# Nanobody substitutions against EthD

The target was the ethyl tert-butyl ether degradation protein EthD from an unclassified Microbacterium.

Target sequence: MSDTEVKGLLMVQMEVAPEDVAELDAWYWEEHIPERLACPGFLSARRFQMADGSPKFVALYELDGIGALETSEYRHVIENSTARTKAVGRMATITRVEYVELHDPAPQGEPAAP

Starting nanobody, numbered sequentially rather than by an antibody scheme: QVKLQESGGGLVQPGGSLRLSCASSVPISSLIVMGWYRQAPGKQRELVAGISNRGRTKYADSVKGRFTISRDDAKNTVFLQMNSLTTEDTAVYYCNALLLNDGIFKMYWGQGTQVTVSS

Predicted complex (target, then binder):
Amino acid sequence: MSDTEVKGLLMVQMEVAPEDVAELDAWYWEEHIPERLACPGFLSARRFQMADGSPKFVALYELDGIGALETSEYRHVIENSTARTKAVGRMATITRVEYVELHDPAPQGEPAAP
Amino acid sequence: QVKLQESGGGLVQPGGSLRLSCASSVPISSLIVMGWYRQAPGKQRELVAGISNRGRTKYADSVKGRFTISRDDAKNTVFLQMNSLTTEDTAVYYCNALLLNDGIFKMYWGQGTQVTVSS
Repeated sequence: MSDTEVKGLLMVQMEVAPEDVAELDAWYWEEHIPERLACPGFLSARRFQMADGSPKFVALYELDGIGALETSEYRHVIENSTARTKAVGRMATITRVEYVELHDPAPQGEPAAP
Repeated sequence: QVKLQESGGGLVQPGGSLRLSCASSVPISSLIVMGWYRQAPGKQRELVAGISNRGRTKYADSVKGRFTISRDDAKNTVFLQMNSLTTEDTAVYYCNALLLNDGIFKMYWGQGTQVTVSS
């Protein structure tokens, strides 16, 4: 199955000290999400916090296909991270995982039906 | 839904100036970041300048000191003042804007305006 035939998802989890939450939010808001969503194949982003209110956050990026992570535009922003982004990297514990969208497998020989 | 309309492009001689405008269908105070990207033939689209709804600006190194991004909330418009233009500035210039709606961040793009710097 080709990566260009199914959507992808990039998950980035960040845990920070409570005093750093405001800067993490400002950085995502003002710089990081705009930078990512300007890359071809980045369709949208959502952010969530741990339900218990702890300062652990996840950003989910919907991708047109996992190949969005192989574009020269994406490589450029990764390789040329700003001083602000480097500072966020030092204040956060980061987990990054890439996913492909699952599709309902049609049983072989069975037609799709209403 | 955010509609963005660029204007102000055209043909200019080296050393000249142009001012690009990007009008928004929604109040620009509600847009997190607006910016300008450019794409020259055979090249990748690159950031030129950006401005946040809190007034924070950023510029590509290649345009610092020559280009200025600004916003006018009353006109729902962002501007790019381009001075000391060179042939390397020839490109289609695109305005973009980031909106957060119902917990979803999405980027919106204008159709682009051509800037041609030629003697």

Every structure and every effect on binding described here was a computed prediction, and none was measured.

## Trial 1: p.Gly103Asp + p.Ile104Val

Variant p.Gly103Asp + p.Ile104Val was predicted to lower affinity, so the starting design remained the incumbent. In CDR3, Asp103 only grazed target Ala45 and Arg46, as glycine had, and formed no salt bridge. Val104 still lay against Arg46, and binder Phe105 gained contact with target Trp29. These contacts did not explain the loss.

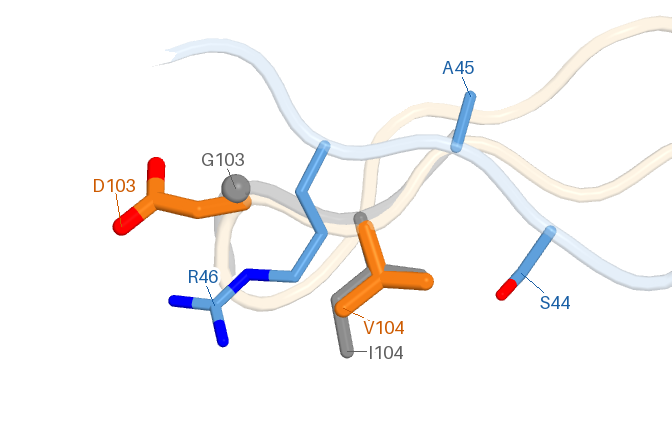
Binder p.Gly103Asp + p.Ile104Val beside target Ser44, Ala45 and Arg46, with old side chains gray, new ones orange and target residues blue. Only one of the repeated predictions is pictured each time, with dashes for its possible hydrogen bonds; the text counts only contacts that most of the models share.

## Trial 2: p.Ser52Lys + p.Asp102Ala

With p.Ser52Lys + p.Asp102Ala in the binder, predicted affinity fell sharply, and the pair was dropped. CDR2 Lys52 pressed against target Glu30, which serine had only brushed, but made no salt bridge. CDR3 position 102 had no stable contact before or after. Binder Val33 lost Glu30 and Lys106 lost target Ser44, although Phe105 gained Trp29. The long lysine may have crowded the area, or Asp102 may have supported its own loop.

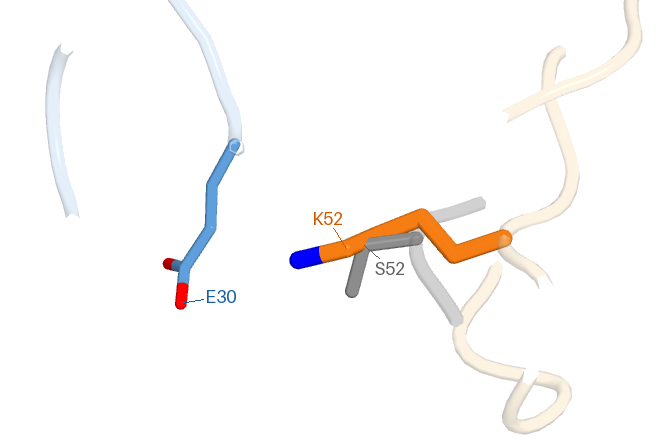
Binder p.Ser52Lys beside target Glu30.

## Trial 3: p.Arg56Ile + p.Leu98Arg

Applying p.Arg56Ile + p.Leu98Arg yielded a far looser predicted binder, which was set aside. It could not be placed reliably on the target. In the incumbent, CDR2 Arg56 formed a salt bridge with target Glu30, and CDR3 Leu98 rested on Ile33 and Pro34 of the same helix. Removing the bridge could have contributed, as could putting a large, charged side chain on that nonpolar patch.

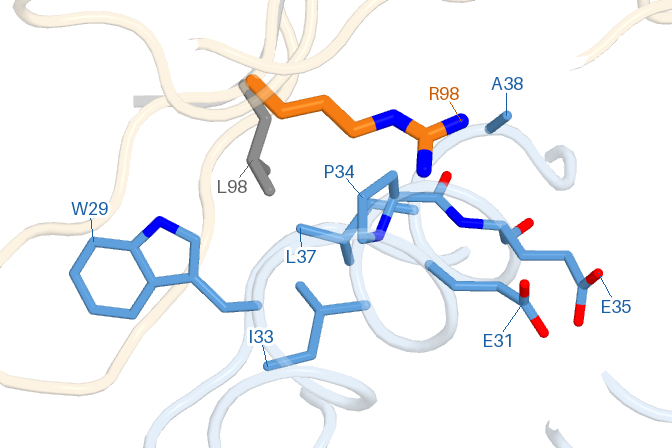
Binder p.Leu98Arg laid onto the incumbent's pose, near target Ile33, Pro34 and Leu37.

## Trial 4: p.Lys58Arg + p.Phe105Ile

For p.Lys58Arg + p.Phe105Ile, the prediction was better binding, and this variant became the incumbent. CDR2 Lys58 had only skimmed the target, whereas Arg58 lay against Glu31 and formed a salt bridge with it. In CDR3, Ile105 kept phenylalanine's contacts with target Ile33 and Ala45, including the backbone-to-backbone hydrogen bond to Ala45, and added Trp29 and Leu37.

Arginine's reach and isoleucine's fit between helix and strand were both plausible causes. The gain came despite the loss of a hydrogen bond from framework Arg45 to the backbone of target Ala38.

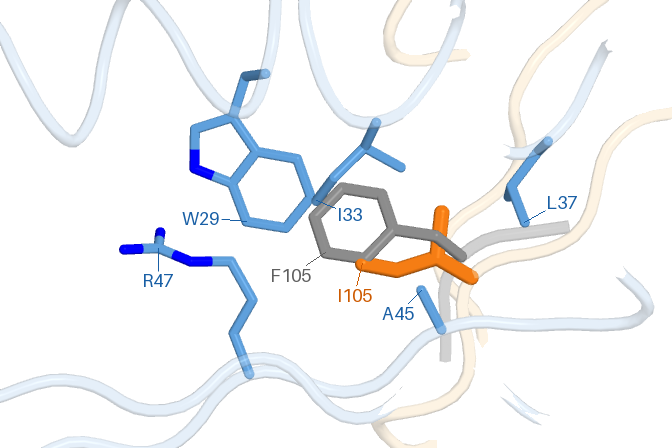
Binder p.Phe105Ile among target Trp29, Ile33, Leu37 and Ala45.

## Trial 5: p.Gly103Ser + p.Ile105Arg

Variant p.Gly103Ser + p.Ile105Arg was computed to be strongly affinity-lowering and was discarded. Ser103, like glycine, hardly met the target. Arg105 kept target Trp29 and the backbone bond to Ala45 but gave up Ile33 and Leu37. Binder Leu98 also lost Ile33, and Ile104 lost Arg46. A charge in this hydrophobic site probably disturbed the surrounding packing, though serine's share was unknown.

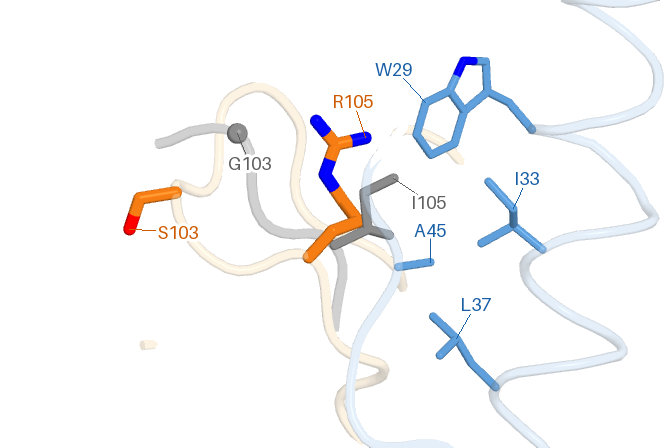
Binder p.Gly103Ser + p.Ile105Arg near target Trp29, Ile33, Leu37 and Ala45.

## Trial 6: p.Val33Thr + p.Met107Leu

When p.Val33Thr + p.Met107Leu went in, predicted affinity rose, and both substitutions joined Arg58 and Ile105 in the incumbent. CDR1 Thr33 kept valine's contact with target Glu30 and released Pro34. CDR3 Leu107 covered target Leu37 and Ala38, where methionine had covered Pro34 and Leu37. Binder Arg58 exchanged its Glu31 salt bridge for a hydrogen bond to the Glu30 backbone, and Ile105 lost Leu37.

Threonine's hydroxyl may have suited its acidic neighbor, and the less flexible leucine may have settled more readily on the helix. Neither was tested alone.

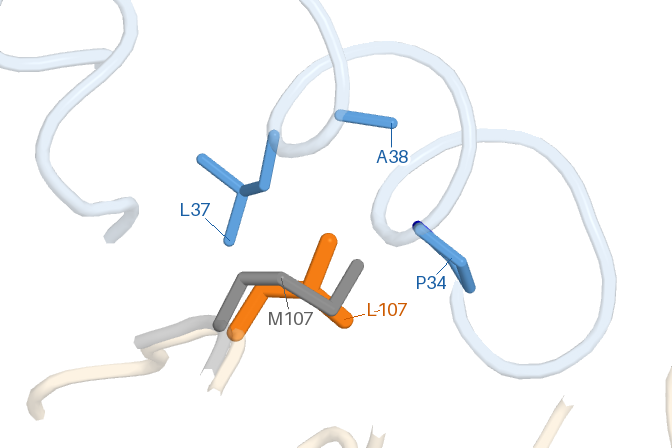
Binder p.Met107Leu beside target Pro34, Leu37 and Ala38.

## Trial 7: p.Ile105Tyr + p.Lys106Arg

Introducing p.Ile105Tyr + p.Lys106Arg gave a predicted binder about equal to the incumbent, which stayed. Tyr105 retained target Ile33 and the backbone bond to Ala45 while trading Trp29 for Arg47. Arg106 lay on target Ser44 as lysine had. Binder Asn53 picked up Trp29, and Arg58 lost its bond to Glu30. The site around position 105 apparently had room for a ring.

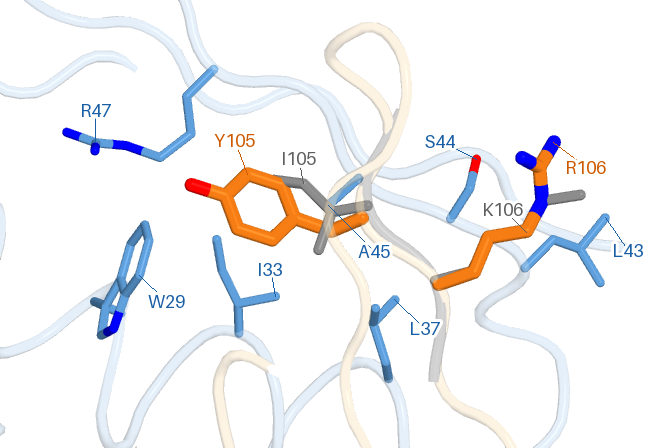
Binder p.Ile105Tyr + p.Lys106Arg near target Trp29, Ile33, Ser44, Ala45 and Arg47.

## Trial 8: p.Asn53Val + p.Lys106Leu

The forecast for p.Asn53Val + p.Lys106Leu was essentially no change in binding, and neither was kept. CDR2 position 53 made no lasting contact as either residue. Leu106 took over lysine's contact with target Ser44, suggesting that this contact needed no positive charge.

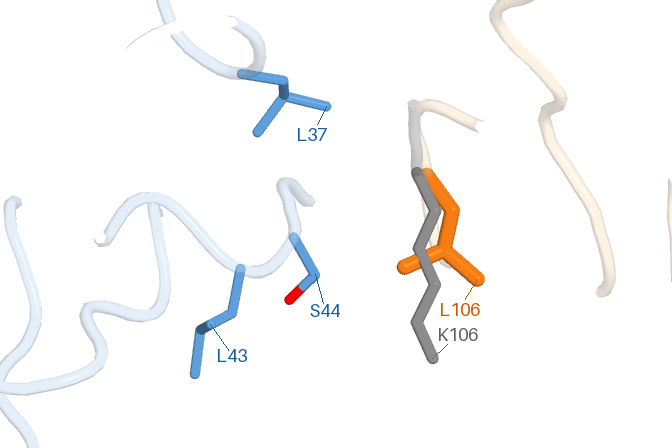
Binder p.Lys106Leu beside target Leu37, Leu43 and Ser44.

## Trial 9: p.Arg58Lys + p.Leu107Met

Variant p.Arg58Lys + p.Leu107Met, which restored two starting residues, was predicted to reduce affinity and was rejected. Lys58 formed a salt bridge with target Glu31 but lacked arginine's packing there and its bond to the Glu30 backbone. Met107 kept target Leu37 and Ala38 and added Pro34. A new salt bridge and wider coverage therefore did not ensure improvement. At least one of Arg58 and Leu107 evidently mattered.

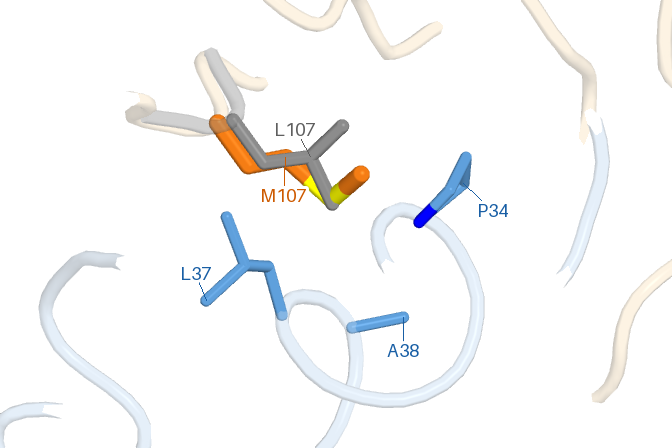
Binder p.Leu107Met beside target Pro34, Leu37 and Ala38.

## Trial 10: p.Asn101Ser + p.Lys106Leu

With p.Asn101Ser + p.Lys106Leu, computed affinity held about level, and the incumbent stood. CDR3 position 101 had no consistent contact either way, and Leu106 again replaced lysine against target Ser44. Binder Gly103 gained a hydrogen bond from its backbone to target Arg46 as Ile104 lost contact with that residue, perhaps an even exchange.

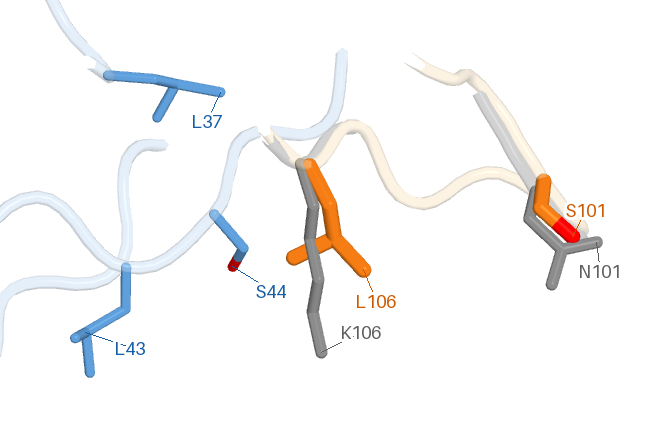
Binder p.Asn101Ser + p.Lys106Leu, with target Leu37, Leu43 and Ser44.

## Trial 11: p.Arg58His + p.Ile105Arg

Applying p.Arg58His + p.Ile105Arg produced a much weaker predicted binder, and it was abandoned. No dependable pose emerged. The shorter histidine might not have matched arginine's reach to target Glu30 and Glu31, while Arg105 put a charge where isoleucine had met Trp29, Ile33 and Ala45. Arg105 had also accompanied a large loss in trial 5, which strengthened the suspicion against it.

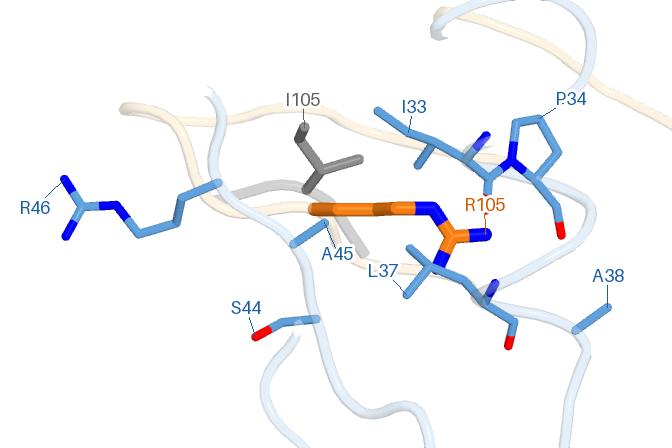
Binder p.Ile105Arg laid onto the incumbent's pose, near target Ile33, Leu37 and Ala45.

## Trial 12: p.Asn53Val + p.Ile105Tyr

For p.Asn53Val + p.Ile105Tyr, binding was predicted to stay much the same, and the incumbent was retained. Tyr105 held target Ile33 and the backbone bond to Ala45 but left Trp29. Val53 touched that tryptophan, which the incumbent's Asn53 had not. As in trial 7, binder Arg58 lost its Glu30 bond, and position 53 may have compensated by covering Trp29.

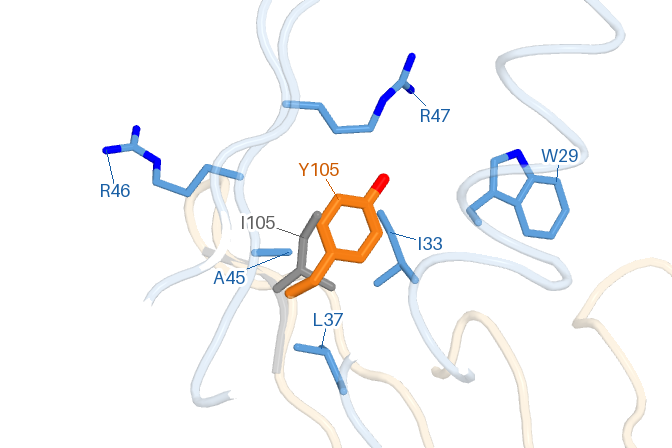
Binder p.Ile105Tyr near target Trp29, Ile33 and Ala45.

## Trial 13: p.Arg56Tyr + p.Ile105Leu

Variant p.Arg56Tyr + p.Ile105Leu was predicted to preserve affinity and was not adopted. Arg56 had bridged to target Glu30 while sitting near the like charge of Arg84. Tyr56 lay against both and hydrogen-bonded to Glu31 and Arg84, and binder Ser52 gained contact with Glu30. Leu105 reproduced isoleucine's contacts. The salt bridge seemed replaceable, perhaps because new hydrogen bonds and relief from repulsion offset its loss.

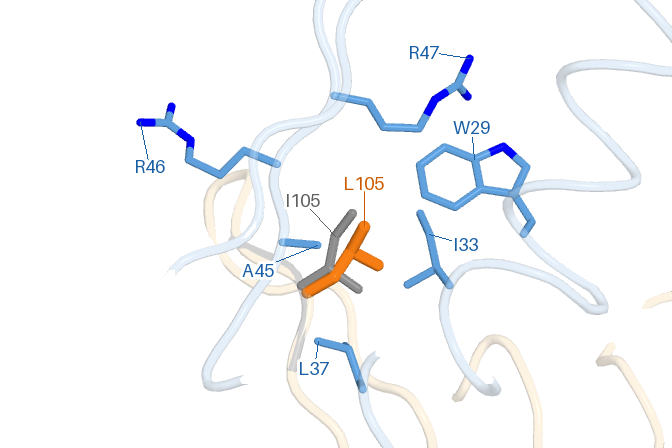
Binder p.Ile105Leu among target Trp29, Ile33 and Ala45.

## Trial 14: p.Arg58Leu + p.Leu98Phe

When p.Arg58Leu + p.Leu98Phe was introduced, predicted affinity dropped steeply, and the variant was discarded. Its placement on the target was uncertain. A leucine side chain at 58 could not supply arginine's hydrogen bond to target Glu30, and Phe98 may have been too bulky for leucine's seat on Ile33 and Pro34.

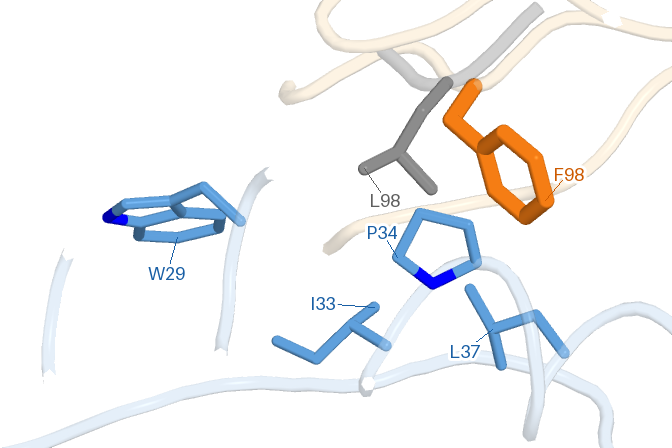
Binder p.Leu98Phe near target Trp29, Ile33, Pro34 and Leu37.

## Trial 15: p.Ile105Val + p.Leu107Pro

Applying p.Ile105Val + p.Leu107Pro yielded a looser predicted binder, leaving the incumbent in place. The smaller Val105 kept target Trp29 and the Ala45 backbone bond but exchanged Ile33 for Leu37. Pro107 kept Leu37 and lost Ala38. Elsewhere, binder Thr33 moved from target Glu30 to Pro34, Leu98 gained Leu37, and Gln44 gained His76. Reduced bulk or proline's backbone constraint may have shifted the fit.

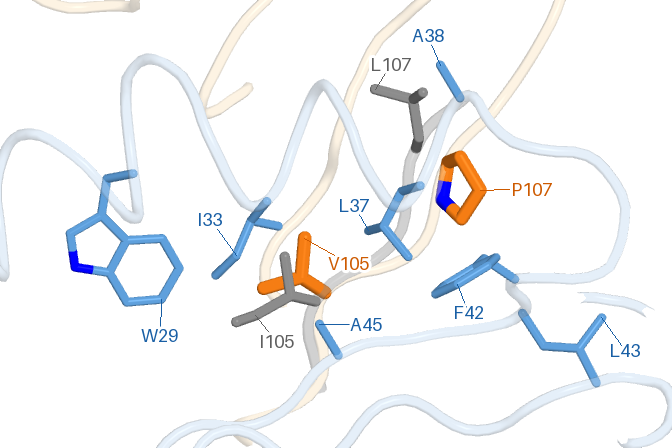
Binder p.Ile105Val + p.Leu107Pro near target Trp29, Ile33, Leu37, Ala38 and Ala45.

## Trial 16: p.Arg58Ser + p.Leu98Pro

The prediction for p.Arg58Ser + p.Leu98Pro was worse binding, and the pair was not kept. Ser58 lost arginine's hold on target Glu30 and Glu31, and Pro98 kept Pro34 but lost Ile33. Both were probably too short. Binder Arg56 shifted its packing from Glu30 to Arg84, while Ser52 gained Glu30 and Leu100 gained Trp29, without making up the loss.

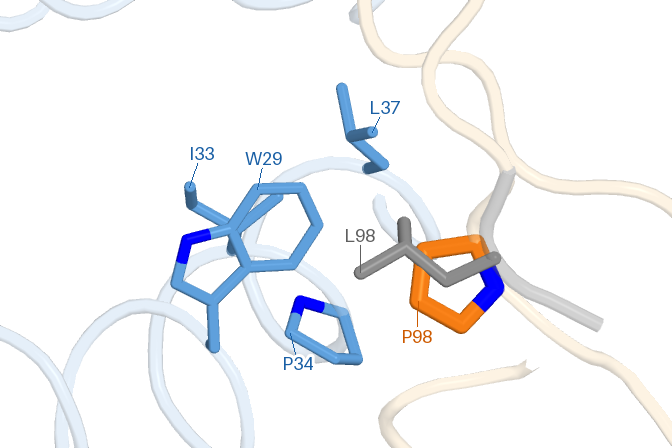
Binder p.Leu98Pro near target Trp29, Ile33, Pro34 and Leu37.

## The final design and what the predictions favored

The best design came from trial 6 and carried p.Val33Thr + p.Lys58Arg + p.Phe105Ile + p.Met107Leu. It was predicted to bind far better than the starting nanobody, with a confidently modelled interface.

Final sequence: QVKLQESGGGLVQPGGSLRLSCASSVPISSLITMGWYRQAPGKQRELVAGISNRGRTRYADSVKGRFTISRDDAKNTVFLQMNSLTTEDTAVYYCNALLLNDGIIKLYWGQGTQVTVSS

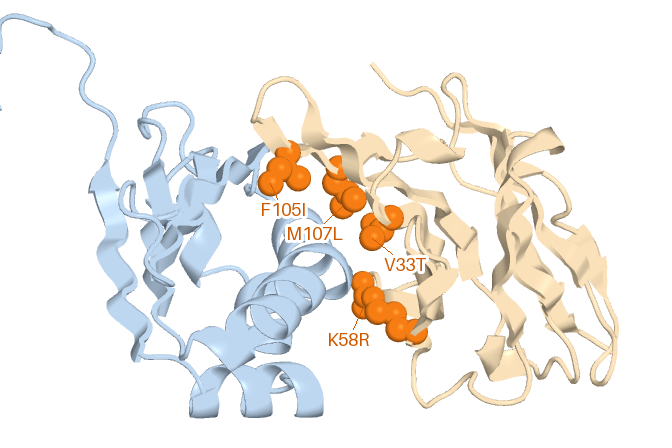
The final complex, with the target pale blue, the binder pale orange and the side chains that differ from the start as orange spheres.

The predictions favored hydrophobic CDR3 side chains along the target helix spanning Trp29 to Ala38. Leucine suited position 98, over target Ile33 and Pro34, and position 107, over Leu37 and Ala38. Position 105, whose backbone bonded to target Ala45, favored isoleucine and tolerated leucine or tyrosine.

Near target Glu30 and Glu31, the preferred binder residues could form hydrogen bonds: threonine at 33, arginine or tyrosine at 56, and arginine at 58. Binder positions 53, 101 and 106 tolerated the changes tried. Other contacts were never varied, including binder Ile32 on target Trp29, framework Tyr37 and Trp109 on Ala38, and Gln44 on Ser72 and Glu73.

The predictions argued most against arginine at 105 and against replacing Leu98 or Arg58. Single results also cautioned against the pairs Lys52 with Ala102, Asp103 with Val104, and Val105 with Pro107. Because every substitution was tested with a partner, preferences at individual positions remained inferences.